The target is NAD(P)H dehydrogenase subunit J from a Syntrophomonadaceae bacterium.

Target sequence: MDNNLMSAELVSRLTSRYFTLNVLPDNWLTKVQVEENELIYLIEELRDDPEYNFEILLDITAVDYQDHYMVFYNLFSIKNSHQIMVKCRIEHENPSIITISDLYPAAEVMECEVYDLMGIEFLSHPNLRRILLPEDFEGHPLRKDFKV

Starting binder: GKEKKYKLIKKANAFKLARIRQAGKILKENGVKPEHVLKVVRLSLKNFEEVAKSLGAFDEDDEKAMKAIVEEFQ

The predicted pose of the binder on its target:
């Protein structure tokens, strides 16, 4: 059975290009973590470089770890039949991260979902809004500190 | 209190599951090999399940929906 892992060579190139990037151990899915300041450049390279060629954004999700948020970007390359999960840690207080909707139009709605449920601001997003909860709903219910 | 949060998480679960299913459809429509599509879907569902359980809002309805999604792509 073919797997969706990126080759070790391609992963090694990312570690040499991005100073904040760490490869996380996983036998089934290539996982990397990068700091906010390199996120957009990494995602753009993953989309545009033909050896990476990540045409498809599968999902954006976030988890509240109480002392920080982690945002996850799940990308797939149809051409190269490989997958990567990119993780980015952000501060828990006033959480924000740059939008990737200029790179992947599908991110527009996915980022709204994360904003709605977690309260993470996606900077420069063209129309950040609640899409699951009423506009006047107070708070973000997937945060660990949400009081019901 | 807890019932309201649970209900909101269940709504979020349904939305996430629909997204996972849609991602699988997009890959299939773009000619990705069935075994690769299924691998993506299974990995996404595994992550969904782990997060939902950590939030205390994973139940039999979610499990049935996950199984239905896997079967769609087998």
């Amino acid at each position: 059975m073919d797997n969706n892992l990126m080759s070790a060579e391609l992963v090694s190139r990312l570690t040499s290009r991005y100073f904040t990037l760490n490869v996380l151990p996983d036998n089934w899915l290539t996982k990397v973590q990068v700091e906010e300041n390199e996120l957009i450049y990494l995602i753009e390279e993953l989309r545009d470089d033909p050896e990476y060629n990540f045409e498809i954004l599968l999902d954006i999700t976030a988890v509240d770890y109480q002392d920080h948020y982690m945002v996850f970007y799940n990308l797939f390359s149809i051409k190269n039949s490989h997958q990567i999960m990119v993780k980015c840690r952000i501060e828990h207080e006033n959480p924000s991260i740059i939008t990737i909707s200029d790179l992947y139009p599908a991110a527009e709605v996915m980022e709204c979902e994360v904003y709605d449920l977690m309260g993470i601001e996606f900077l420069s997003h063209p129309n950040l809004r609640r899409i699951l909860l009423p506009e006047d709903f107070e708070g973000h219910p997937l945060r660990k500190d949400f009081k019901v | 209190g807890k019932e309201k949060k649970y209900k909101l998480i269940k709504k979020a679960n349904a939305f996430k599951l629909a997204r996972i299913r849609q991602a699988g459809k997009i890959l299939k429509e773009n000619g990705v090999k069935p075994e690769h599509v299924l691998k993506v879907v299974r990995l996404s569902l595994k992550n969904f399940e782990e997060v939902a359980k950590s939030l205390g809002a994973f139940d039999e309805d979610d499990e049935k929906a996950m199984k239905a999604i896997v079967e769609e792509f087998q």

Plausible as they may look, all the structures and binding effects here are computed, and none has been measured.

## Round 1: Glu35→Asp

We begin in the binder's second helix with Glu35→Asp, and predicted binding is essentially unchanged. The glutamate sits near the target's Asp2, negative against negative. Aspartate keeps that charge on a shorter arm and makes no steady contact. Removing the close approach earns nothing noticeable, which suggests it costs little in the first place. We keep Glu35.

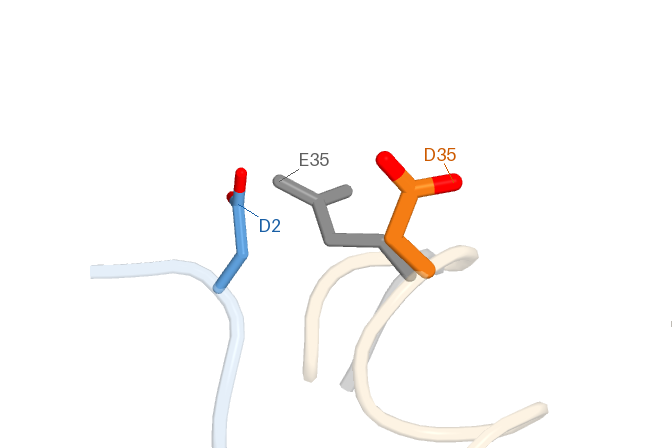
Binder Glu35→Asp near target Asp2, with the old side chain in gray, the new one in orange and target residues in blue. Only one of the repeated predictions is pictured each time, with dashes for its possible hydrogen bonds; the text counts only contacts that most of the models share.

## Round 2: Lys11→Tyr

In the first helix, Lys11→Tyr leaves predicted affinity about where it was. Lysine lies against the target's Leu132 and hydrogen-bonds to its backbone, while tyrosine finds no lasting partner. Elsewhere, the binder's Leu8 trades target Leu133 for Phe146, and Ala12 replaces Leu55 against target Leu142. Gains and losses may simply cancel, and Lys11 stays.

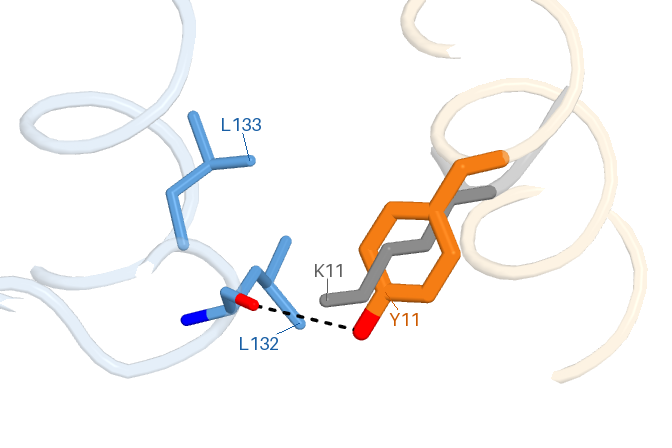
Binder Lys11→Tyr, with target Leu132 and Leu133.

## Round 3: Lys5→Arg

With Lys5→Arg, near the start of the first helix, the modelled interaction gets stronger. Lysine rests on the target's Val148. Arginine keeps that contact, adds Phe146 and donates a hydrogen bond to the backbone of Pro141. The charge is the same, so the benefit probably comes from reach and from the flat guanidinium group, which can both pack and hydrogen-bond. Arg5 enters the working design.

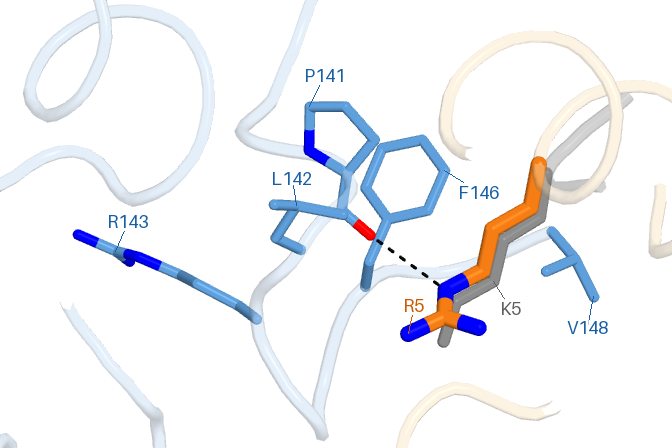
Binder Lys5→Arg, with target Pro141, Leu142, Arg143, Phe146 and Val148.

## Round 4: Lys16→Arg

Now the same substitution midway along that helix, Lys16→Arg: predicted affinity falls sharply. Lysine forms salt bridges with the target's Asp59 and Glu113 and a hydrogen bond to the backbone of Ile60. With arginine, the binder cannot be placed reliably, so we have no new contacts to read. Perhaps this site suits lysine's compact charged tip in particular. We keep the lysine.

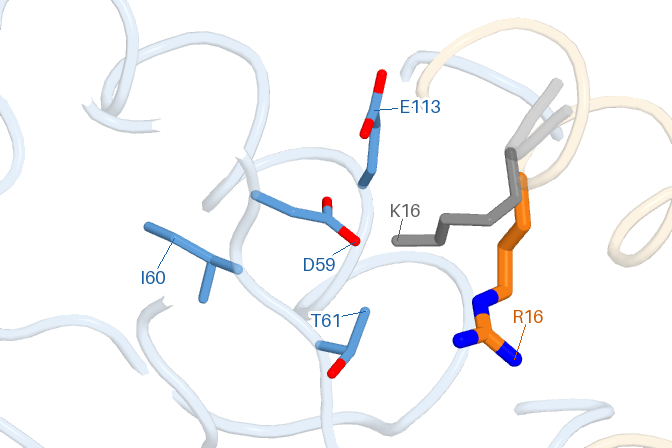
Binder Lys16→Arg, with target Asp59, Ile60, Thr61 and Glu113.

## Round 5: Asn47→Tyr

Predicted binding is reduced by Asn47→Tyr, in the second helix. Asparagine only grazes the target's Thr61, and the larger ring settles against nothing. Farther off, the binder's Lys39 loses touch with target Asn3. These small changes don't really explain the decline, and the working design retains Asn47.

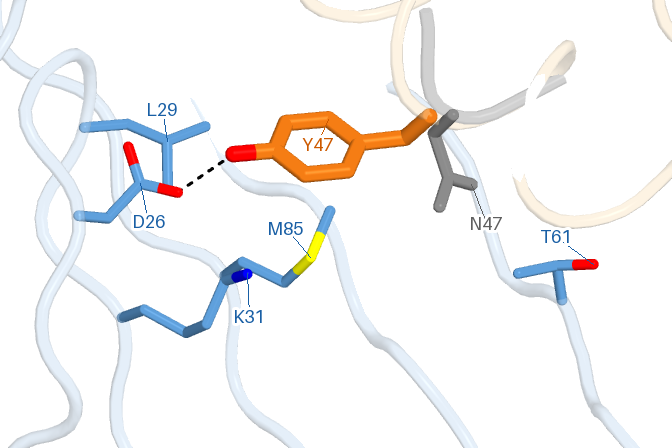
Binder Asn47→Tyr, with target Asp26, Leu29, Lys31, Thr61 and Met85.

## Round 6: Arg19→Leu

Back in the first helix, Arg19→Leu makes the modelled interaction weaker. Arginine does two jobs here: it pairs with the target's acidic Asp59 and Glu113, and it lies against Met110. Leucine is shorter and uncharged, and hardly reaches Asp59 or Met110. Losing both charge pairing and packing is the likely cost, so Arg19 remains.

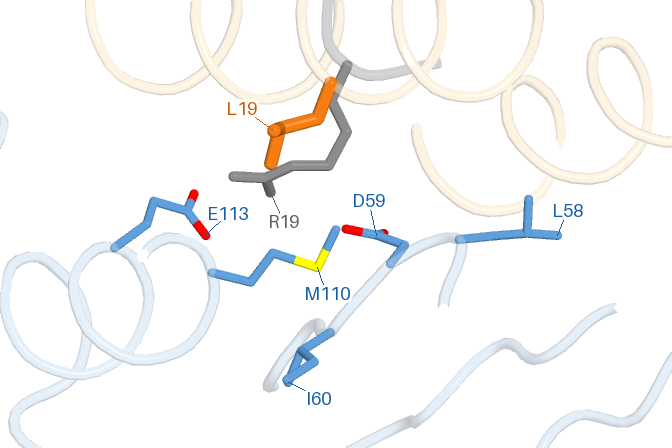
Binder Arg19→Leu, with target Leu58, Asp59, Ile60, Met110 and Glu113.

## Round 7: Val51→Tyr

Late in the second helix we try Val51→Tyr, and predicted affinity rises. Valine just brushes the target's Val63. Tyrosine packs against Val63, Asp64 and Lys144, and hydrogen-bonds to the backbones of Asp64 and Leu142. Other contacts rearrange: the binder's Ala12, Ala23 and His36 gain some, while Arg5 and Lys11 lose their bonds to the target backbone. The larger side chain seems to fill space that valine leaves unused. We carry Tyr51 forward.

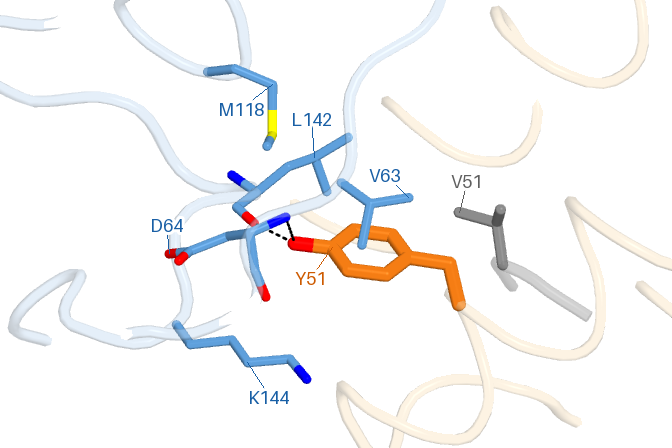
Binder Val51→Tyr, with target Val63, Asp64, Met118, Leu142 and Lys144.

## Round 8: Gly1→Asp

At the binder's very first residue, Gly1→Asp brings a large fall in predicted affinity. Glycine and aspartate alike only skim the target's Val148, so the contacts offer no explanation. Glycine's backbone freedom may matter, but that is a guess. Gly1 stays.

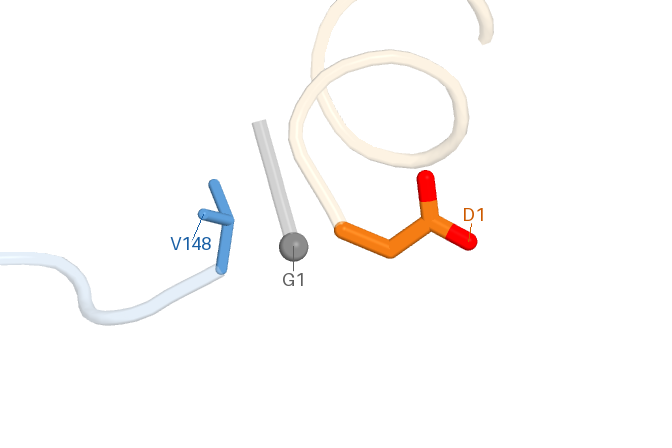
Binder Gly1→Asp, with target Val148.

## Round 9: Lys16→Asp

We reverse a charge with Lys16→Asp, and predicted binding is reduced. In the current model of the working design, the lysine lies against the target's Leu142, without its earlier salt bridges. The aspartate version docks differently and pairs with target Lys144. Since the whole pose changes, that new bridge cannot be read as a simple gain. An acid would plausibly be unwelcome near target Asp59 and Glu113, and we keep Lys16.

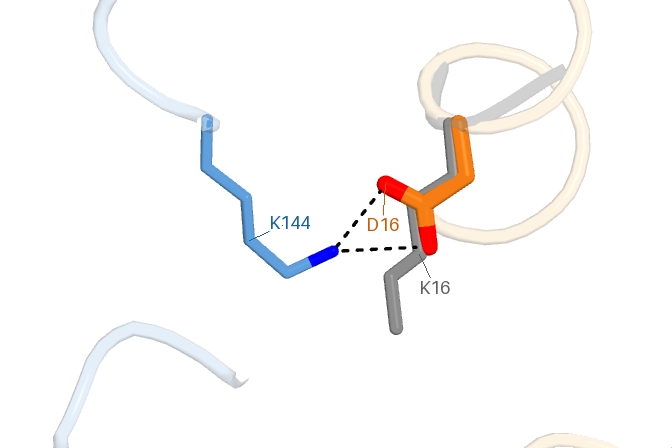
Binder Lys16→Asp, with the old binder laid onto the new pose and target Lys144 drawn.

## Round 10: Tyr51→His

Swapping one ring for another, Tyr51→His, makes no real difference to predicted binding. Histidine keeps the contact with the target's Val63 but gives up Asp64, Lys144 and tyrosine's hydrogen bonds. Meanwhile, the binder's Arg5 and Lys11 recover their bonds to the target backbone, amid other shifts in packing. So tyrosine's own hydrogen bonds look replaceable, and a ring against Val63 may be enough. The working design continues with Tyr51.

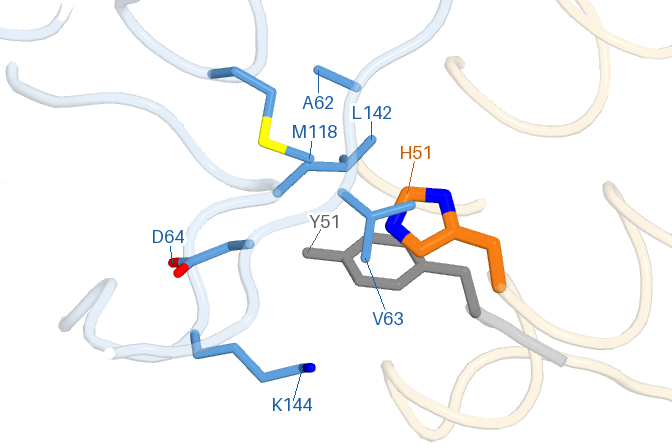
Binder Tyr51→His, with target Ala62, Val63, Asp64, Met118, Leu142 and Lys144.

## Round 11: Ala23→Gln

Toward the end of the first helix comes Ala23→Gln, and the modelled interaction gets much stronger. Alanine sits against the target's Leu58. Glutamine is long enough to hydrogen-bond to the backbone of Leu57, in a target strand.

The pose also shifts. The binder's Arg5 and Lys11 bond again to the backbones of target Pro141 and Leu132, and Phe15 picks up Val109, while contacts with target Phe146 and Val148 are lost. The gain probably reflects this reseating as well as the new bond. Gln23 joins the working design.

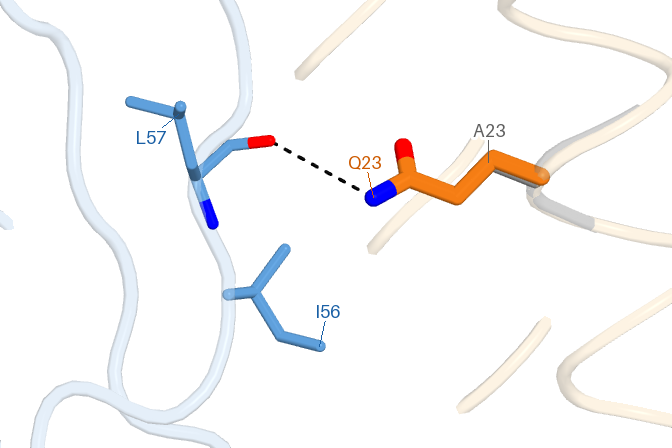
Binder Ala23→Gln, with the old binder laid onto the new pose and target Ile56 and Leu57 drawn.

## Round 12: Ser44→Phe

Predicted affinity falls steeply with Ser44→Phe, in the second helix. Serine scarcely meets the target's Leu58, whereas phenylalanine packs against both Leu58 and Ile56. But look at what goes: the binder's Gln23 loses its bond to target Leu57, Leu27 leaves Ile56, and Lys16 no longer packs against Glu113. The ring appears to win its contacts by displacing more useful ones. We keep Ser44.

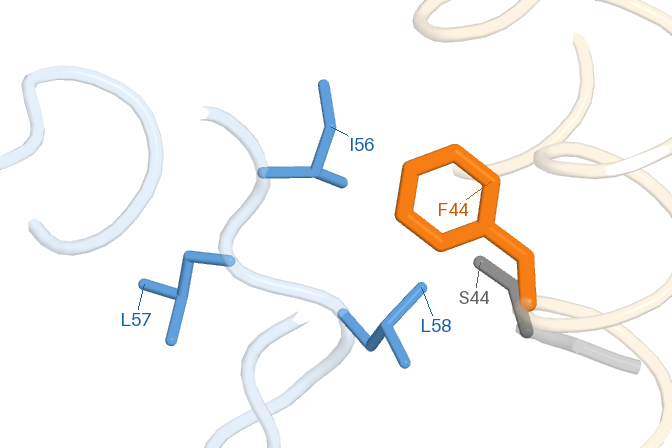
Binder Ser44→Phe, with target Ile56, Leu57 and Leu58.

## Round 13: Ala12→Ile

Next is Ala12→Ile in the first helix, and predicted binding is greatly reduced. Alanine lies lightly against the target's Glu113, Leu117 and Leu132, and isoleucine packs against Leu117 and Leu142. That sounds like a good hydrophobic match, so the contacts alone don't account for the result. A branched side chain may be too bulky where the helix passes so close. Ala12 remains.

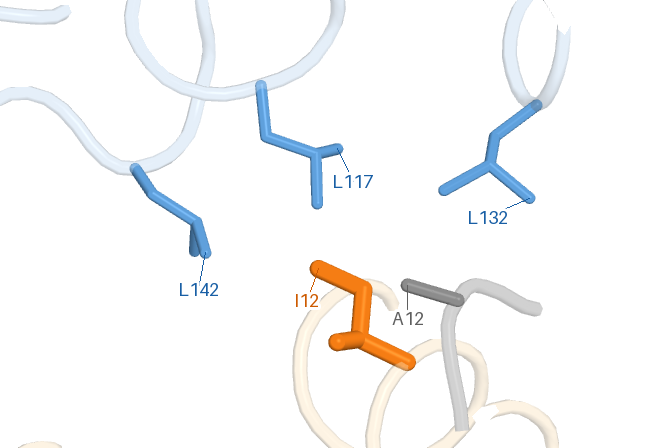
Binder Ala12→Ile, with target Leu117, Leu132 and Leu142.

## Round 14: Ile9→Asn

One helical turn earlier, Ile9→Asn makes the modelled interaction far weaker. Isoleucine packs against the target's Leu142, while asparagine makes only glancing contact with it and Pro141. The binder's Arg5 regains target Val148, which does not make up the difference. A polar amide is probably a poor cover for this nonpolar surface, and we hold on to Ile9.

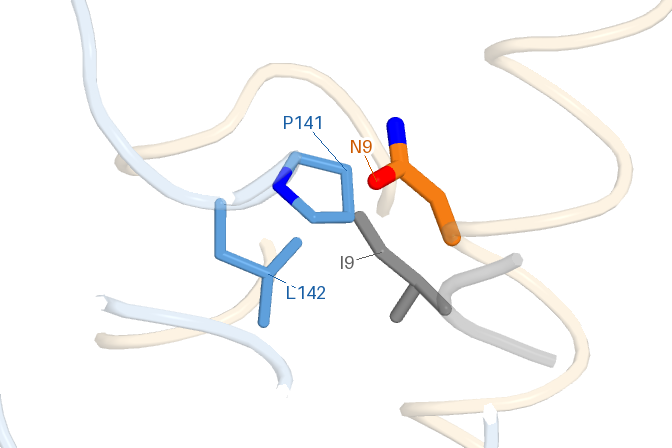
Binder Ile9→Asn, with target Pro141 and Leu142.

## Round 15: Lys16→Asn

With Lys16→Asn, predicted affinity falls a long way. In the working design, lysine is again paired with the target's Asp59 and Glu113. Asparagine makes neither salt bridge and only brushes Leu117 and Leu142. The pose shifts, drawing the binder's Arg5 and Leu8 from target Pro141 toward Phe146. Positive, negative and neutral replacements have all fared worse here, suggesting that lysine's shape and charge both matter. It stays.

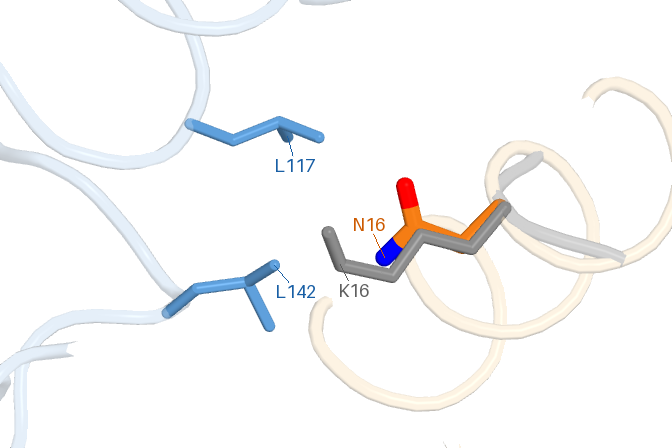
Binder Lys16→Asn, with the old binder laid onto the new pose and target Leu117 and Leu142 drawn.

## Round 16: Gly1→Arg

Returning to the binder's N-terminus with Gly1→Arg, we find predicted binding sharply reduced. Arginine packs against the target's Val148, which glycine hardly reaches, so again the contacts give no reason. Because aspartate also fares badly, the sign of the charge is unlikely to be the explanation. We keep glycine.

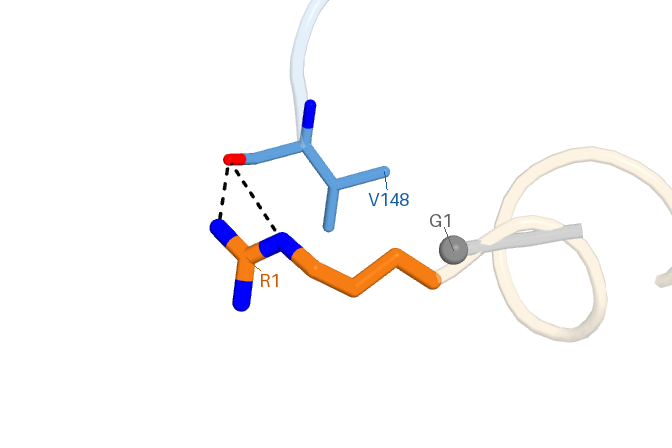
Binder Gly1→Arg, with target Val148.

## Round 17: Leu8→Tyr

The modelled interaction gets weaker with Leu8→Tyr, in the first helix. Leucine nestles among the target's Leu133, Phe137 and Pro141, and tyrosine retains only Phe137. The pose shifts, and despite some new packing elsewhere, the binder's Arg5 loses its bond to target Pro141 and Phe15 leaves Val109 and Ile131. The rigid ring seems to fit this hollow less well, so Leu8 stays.

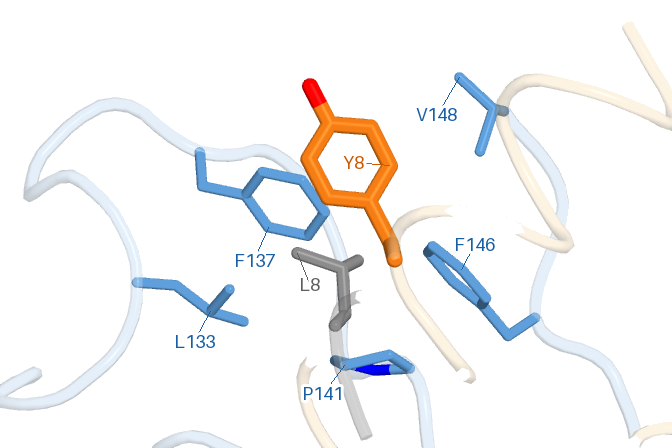
Binder Leu8→Tyr, with target Leu133, Phe137, Pro141, Phe146 and Val148.

## What this target wants

The best design overall is the one from round 11, carrying Lys5→Arg, Val51→Tyr and Ala23→Gln. Its predicted binding is much improved over the start, and its interface is modelled with confidence.

Final binder: GKEKRYKLIKKANAFKLARIRQQGKILKENGVKPEHVLKVVRLSLKNFEEYAKSLGAFDEDDEKAMKAIVEEFQ

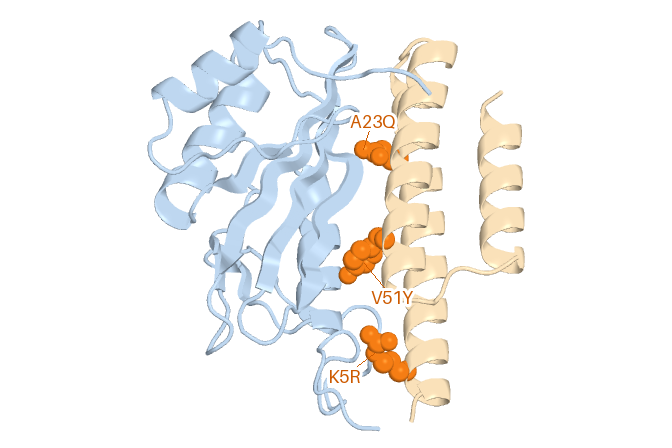
The final complex, with the target in pale blue, the binder in pale orange and the side chains that differ from the start as orange spheres.

Along the binder's first helix, the predictions favor aliphatic Leu8 and Ile9 against the target's Leu133, Phe137, Pro141 and Leu142. They favor Lys16 and Arg19 facing the acidic pair Asp59 and Glu113, and long hydrogen-bond donors, Arg5 and Gln23, reaching the target backbone at Pro141 and Leu57.

On the second helix, they favor a ring at position 51, with histidine doing about as well as tyrosine. In the final model, Tyr51 lies against target Thr61 and bonds to the backbone of Ala62, while Asn47 hydrogen-bonds to target Asp59 and Asn74. The binder's Phe15, Leu27, Val40, Leu43 and Leu55 add nonpolar packing, though no substitution tests them.

The predictions argue against bulk at binder positions 12, 44 and 47, tyrosine at 8, a polar amide at 9, leucine at 19, and replacing Gly1 or Lys16. Above all, they favor new contacts that leave the binder well seated, since extra packing can come with a weaker modelled interaction.